The target is a bacterial MoaD/ThiS family protein.

Target sequence: MNIAVEIAFSFKQKMDESYRNLDLPSDATVLEGLHLLADRFPVFRERVFDDTGSIRRNINALINGSNVQFREGLNTVLHAGDRLTVLPPVGGG

Starting binder sequence: SELLDYISKIKLSDLNKAILHGLIFSYKTGTKEERKEFYEAVMDLANERGDEDFQKLLEKFSEAVDSAKDKQELLDKFRKSVNSQ

The two are predicted to dock like this:
Amino acid sequence: MNIAVEIAFSFKQKMDESYRNLDLPSDATVLEGLHLLADRFPVFRERVFDDTGSIRRNINALINGSNVQFREGLNTVLHAGDRLTVLPPVGGG
Amino acid sequence: SELLDYISKIKLSDLNKAILHGLIFSYKTGTKEERKEFYEAVMDLANERGDEDFQKLLEKFSEAVDSAKDKQELLDKFRKSVNSQ
């Protein structure tokens, strides 16, 4: 399935524009989408994941403008045509 | 907070509310460099989406932040700026 990606970090300027669309397995979660971005783009891994391989605290993920914290968090399932927006740490997660 | 309460009353998409809440948090908890970086990133995102009204709102918030000495003055300046349209 294909999803659209928006990144509200200045480091996206170091990423090839292919980040804007991801192909994911069916039933992939937001976390799996973030891992795929980190696998393809070292700067995304460096800035979004810590040294243990865990996502940094308070990274915000939105699906179609809705923050996943009000759903299943990073385990929220993505669907074809979804728009995933990743925001930097902005206090309390 | 009174600022967060005010923002909840502005008609905004869920994304734009999340962005503005993030700006407030970066103002409270971030270094000046972290605040600038976040502001530039979200302004760029608003531009990519063609959301001119939100770009103007972000500019008004930034101007209020730059001129305010405390959170109450920030709220007063931002509210005045938004209501002057």

All structures and binding outcomes here are predictions drawn from modeled interfaces, not measurements.

## Variant 1

F25W+F38W+D44W+E48Q is computed to be strongly unfavorable, and the starting design remains the incumbent. In that design, binder Phe25 and Phe38 rest against target Val90, while Asp44 and Glu48 form salt bridges with target Lys12. The variant cannot be placed reliably; added bulk and lost charge are both plausible causes.

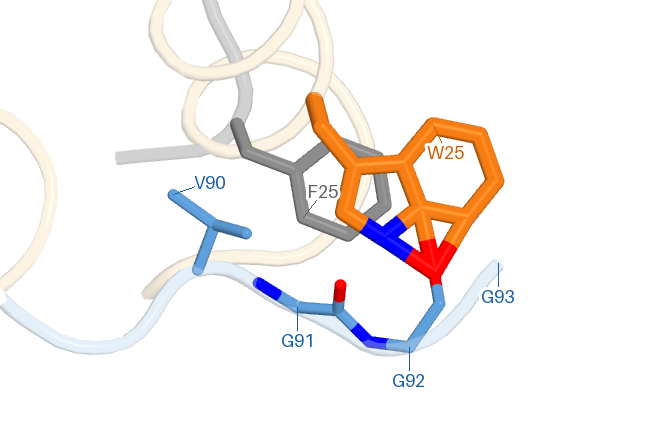
F25W near target Val90 to Gly93, with the old side chain gray, the new one orange and target residues blue. In every panel, a dashed line is a polar contact in that particular model; the text goes by what most predictions agree on, which may be fewer bonds.

## Variant 2

With R49A, computed binding goes down. Binder Arg49 forms a salt bridge with target Glu6, although it also lies near the like-charged Arg83. The alanine variant has no dependable pose, suggesting that the bridge outweighs the repulsion.

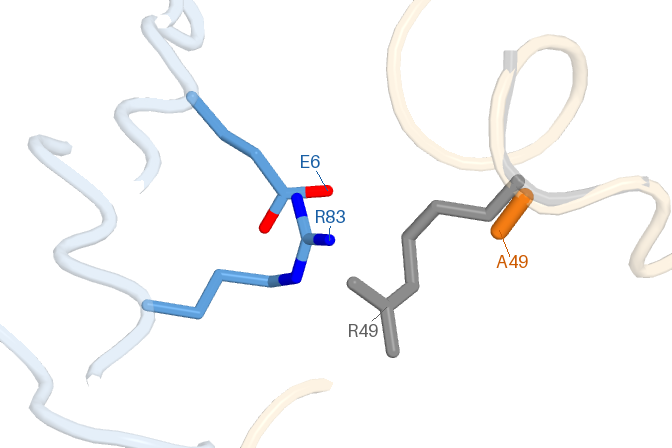
R49A laid onto the earlier pose, near target Glu6 and Arg83.

## Variant 3

E48R is computed to be unfavorable. Binder Glu48 pairs with target Lys12 and Arg20, so this reversal would put three positive groups together. That likely explains why the model finds no convincing placement.

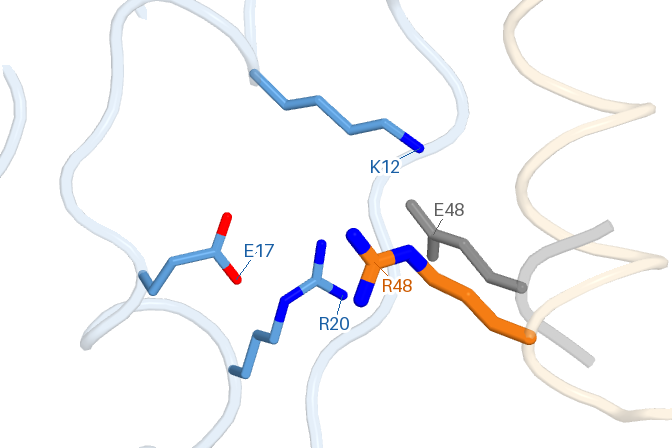
E48R with target Lys12, Glu17 and Arg20.

## Variant 4

Computed binding goes down sharply for A41Q+V42N+D44K+R49K, and the pose becomes uncertain. Larger or more polar groups replace binder Ala41 and Val42 beside target Ala8, while a lysine replaces the acid that paired with target Lys12. Crowding and repulsion may both contribute.

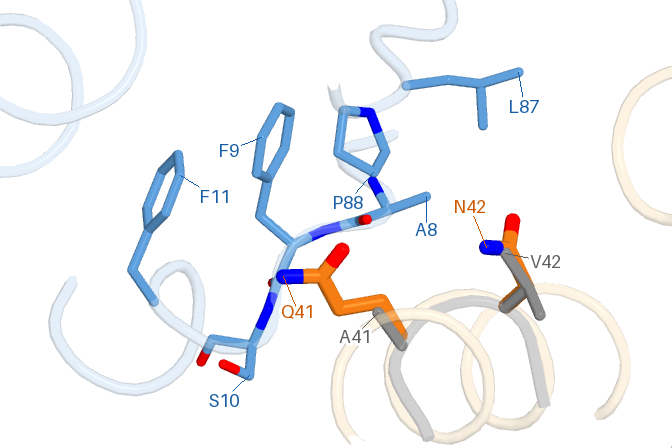
A41Q and V42N laid onto the earlier pose, near target Ala8 to Phe11, Leu87 and Pro88.

## Variant 5

G22L is computed to be strongly favorable and becomes the incumbent. Gly22, in the binder's second helix, only grazes target Val90, whereas leucine lies against both Asn60 and Val90. It probably fills a space that glycine leaves empty. Nearby contacts shift too, with binder Leu15 reaching target Gly65 and Ser26 reaching Val90.

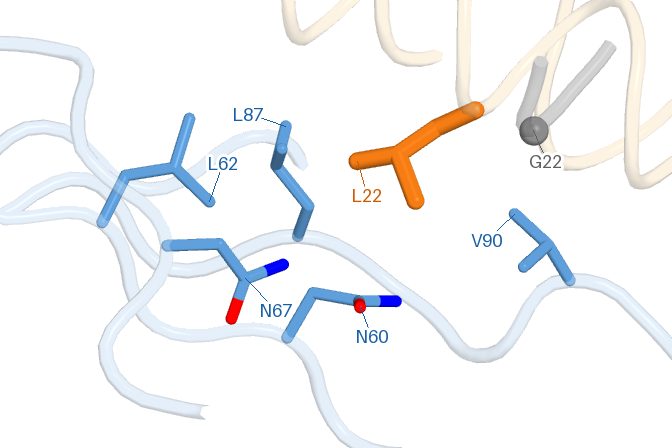
G22L among target Asn60, Leu62, Asn67, Leu87 and Val90.

## Variant 6

With S26G, computed binding goes up, and the change is kept. Binder residue 26 gives up most of its contact with target Val90, but binder Glu34 now meets that valine and Phe25 shifts from it to Gly91. Removing the side chain may let the target's tail settle more comfortably.

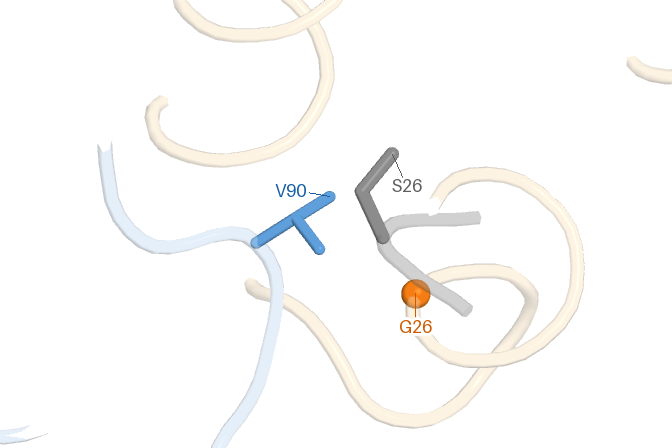
S26G beside target Val90.

## Variant 7

D14N+A18S+F25Q+A41G is computed to be favorable, giving a new incumbent. Binder Ser18 forms a hydrogen bond to the backbone of target Gly65 that alanine's side chain cannot make, and Asn14 keeps the aspartate's contact there. Gln25 loses target Gly91, and Gly41 largely withdraws from Ala8 and Pro88. The new bond is an attractive explanation, but it is not tested alone.

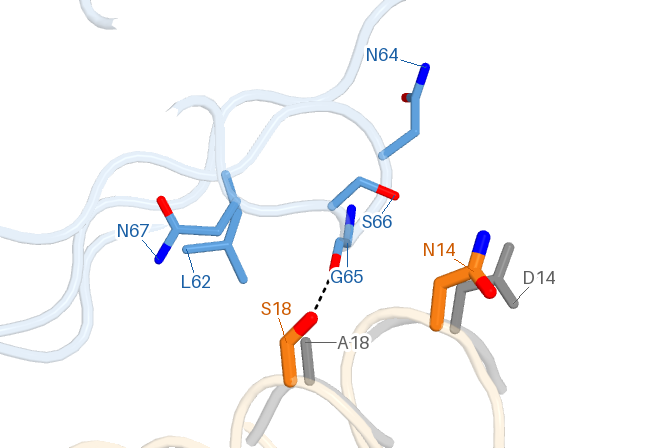
A18S and D14N near target Leu62 and Asn64 to Asn67.

## Variant 8

G30E+E34Y+F38Y+E48D sends computed binding down steeply. Binder Glu30 gains a hydrogen bond to the backbone of target Gly92, Tyr34 only brushes Val90, Tyr38 keeps the phenylalanine's partners, and Asp48 retains both salt bridges. Binder Glu37 loses target Pro88, but the contacts do not account for so large a decline.

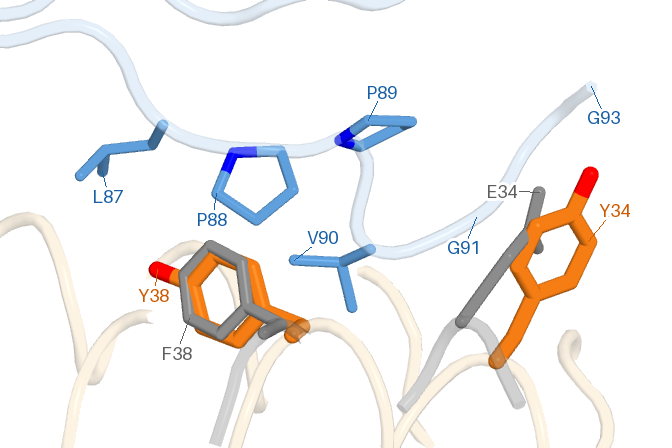
F38Y and E34Y near target Leu87 to Gly91 and Gly93.

## Variant 9

K32E leaves computed binding essentially unchanged and is not adopted. Neither side chain at this position in the binder's third helix makes lasting contact with the target, which probably explains why a charge reversal is tolerated.

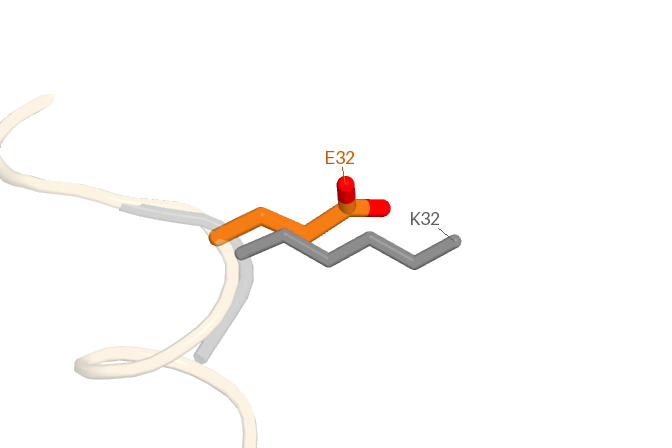
K32E, with no target residue close enough to draw.

## Variant 10

For Q25N+E34Q+K77R+F78I, computed binding goes up, and all four changes enter the incumbent. Binder Glu34 only skims the target's tail, while Gln34 lies against Val90 and hydrogen-bonds to the Gly91 backbone. Binder Thr29 and Arg35 also gain contacts with Gly91 and Val90, respectively. The other three changes lie off the interface, though indirect contributions cannot be excluded.

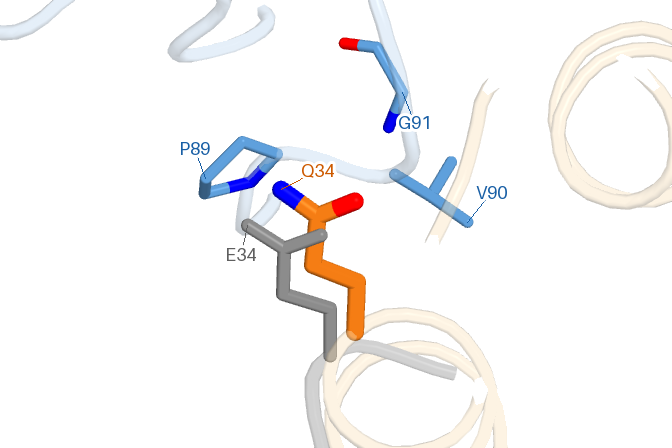
E34Q beside target Pro89, Val90 and Gly91.

## Variant 11

F38Y+V42D+E48I+R49S is computed to be highly unfavorable, with no trustworthy pose. It removes the binder's salt bridges from positions 48 and 49, adds a hydroxyl at 38, and introduces an acid near target Ala8 and Leu87. Charged and nonpolar patches both appear less well matched.

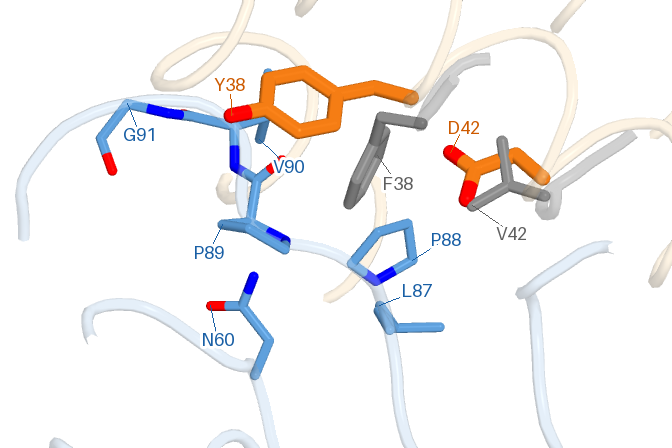
F38Y and V42D laid onto the earlier pose, near target Asn60 and Leu87 to Gly91.

## Variant 12

Computed binding goes down with F38A. Binder Phe38 covers target Leu87, Pro88 and Val90, a nonpolar patch that alanine can scarcely reach. Binder Leu22 trades Asn60 for Leu87 and Val90, but apparently cannot make up for the missing ring.

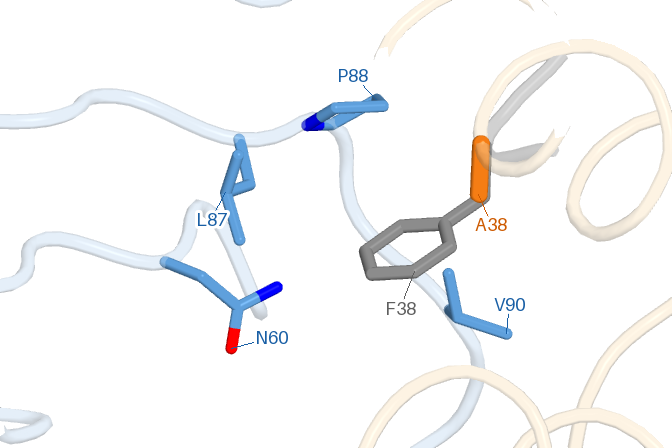
F38A with target Asn60, Leu87, Pro88 and Val90.

## Variant 13

G30E+E37S+F38W+V42I is computed to be very unfavorable. Binder Glu30 and Trp38 gain hydrogen bonds to the target backbone, but Trp38 and Ile42 leave Leu87, and Ser37 loses Arg47 and Pro88. Binder Gln34 and Arg35 also release the tail, suggesting that the new bonds come at the expense of a better arrangement.

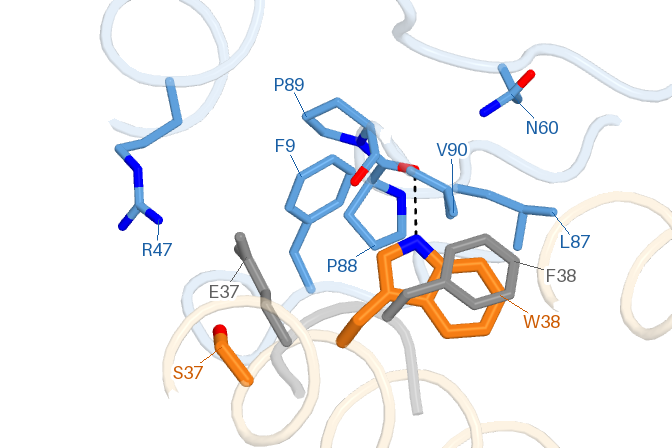
F38W and E37S near target Phe9, Arg47, Asn60 and Leu87 to Val90.

## Variant 14

L15K drives computed binding down sharply. Binder Leu15 sits against target Gly65, which lysine hardly contacts. Binder Asn14 also loses Gly65, and Thr29 lets go of Gly91 and Gly92. A charged group here may unsettle the second helix along its length.

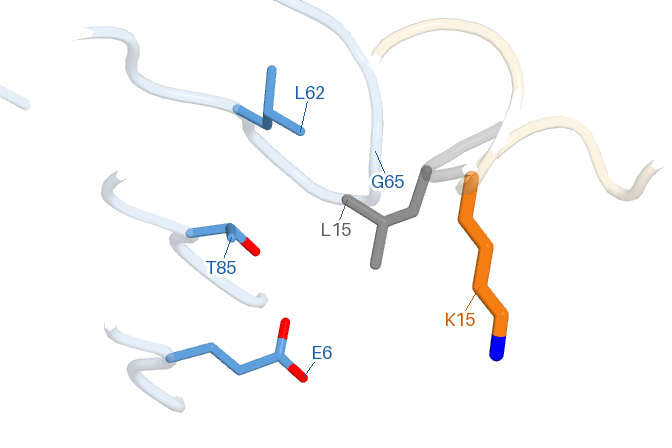
L15K near target Glu6, Leu62, Gly65 and Thr85.

## Variant 15

S18A+G26S+Q34E+G41A, which restores four starting residues, is computed to be unfavorable. Binder Ala18 loses the hydrogen bond to target Gly65, while Ser26 and Ala41 regain contacts. Glu34 keeps the glutamine's interactions, so these do not require an amide. The lost bond or renewed crowding may be responsible.

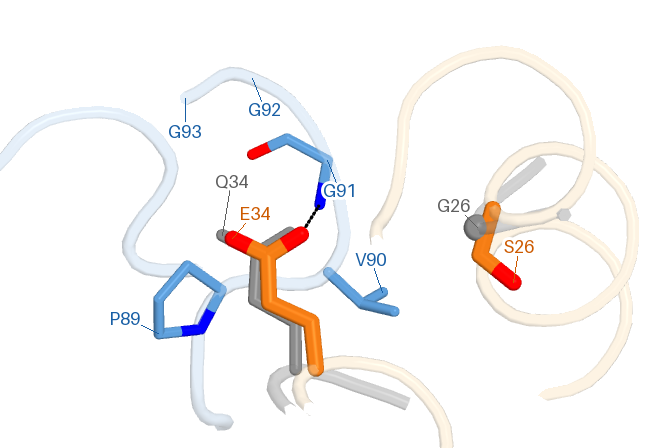
Q34E and G26S beside target Pro89 to Gly93.

## Variant 16

With L22Q+T29V+R35Y+G41I, computed binding goes down substantially. Binder Gln22 makes only glancing contacts around target Asn60, Val29 loses the threonine's hydrogen bond to Gly92, and Tyr35 loosens from Val90. Ile41 reaches Ala8, but binder Gln34 loses the tail and Glu37 its salt bridge. The penalty may be shared among these losses.

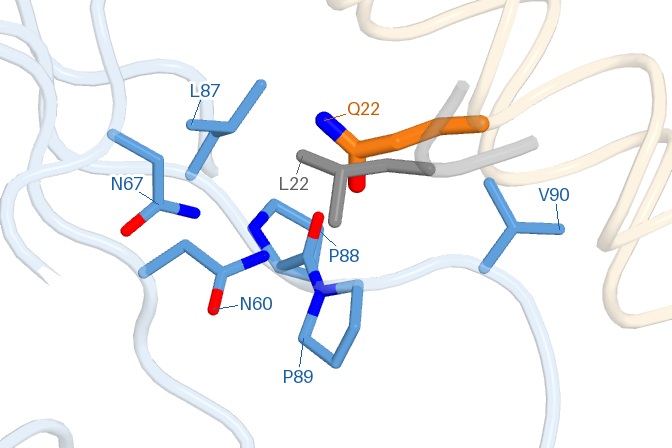
L22Q among target Asn60, Asn67 and Leu87 to Val90.

## Variant 17

E37Q is computed to be about neutral, and the incumbent stands. Glutamine gives up binder Glu37's salt bridge with target Arg47 and most of its contact with Pro88, so that bridge appears to contribute little.

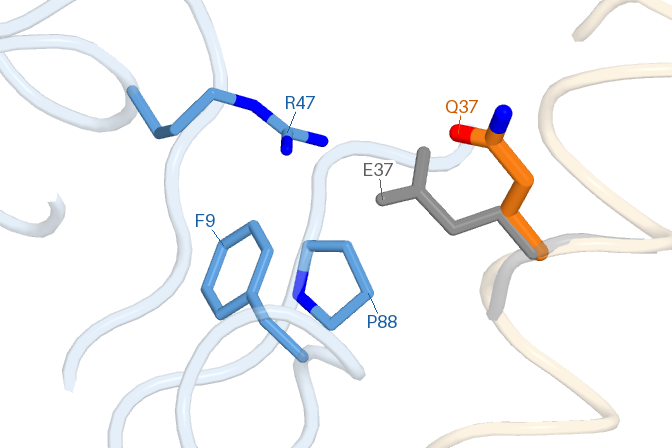
E37Q near target Phe9, Arg47 and Pro88.

## The design and its target

The best design combines variants 5, 6, 7 and 10. It has a confidently modeled interface and is predicted to bind far better than the start.

Final binder sequence: SELLDYISKIKLSNLNKSILHLLINGYKTGTKEQRKEFYEGVMDLANERGDEDFQKLLEKFSEAVDSAKDKQELLDRIRKSVNSQ

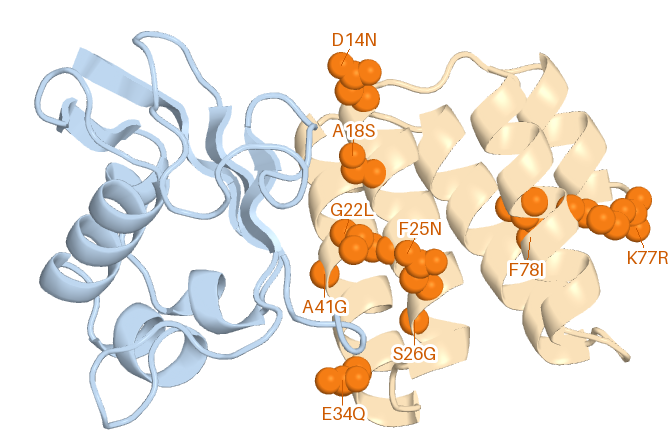
The final complex, with the target pale blue, the binder pale orange and side chains that differ from the start as orange spheres.

The predictions favor a nonpolar core on the binder's second and third helices: Leu22 against target Asn60, Phe38 over Leu87, Pro88 and Val90, and Leu15 against Gly65. Glycine at binder position 26 is preferred to serine. Around this core, polar binder side chains meet the target backbone, with Ser18 at Gly65, Thr29 at Gly92 and Gln34 at Gly91, although each is tested only alongside other changes.

The predictions also favor complementary charges on the third helix: an acid at binder position 48 for target Lys12 and Arg20, and arginine at 49 for target Glu6. Binder Asp44 also pairs with Lys12 but is never changed alone, while the charges at 32 and 37 appear dispensable.

Changes to avoid are lysine at binder position 15, arginine at 48, and alanine at 38 or 49. Tyrosine or tryptophan at 38, glutamate at 30 and bulky residues at 41 occur only in combinations predicted to bind much worse, so they warrant caution even when they add contacts.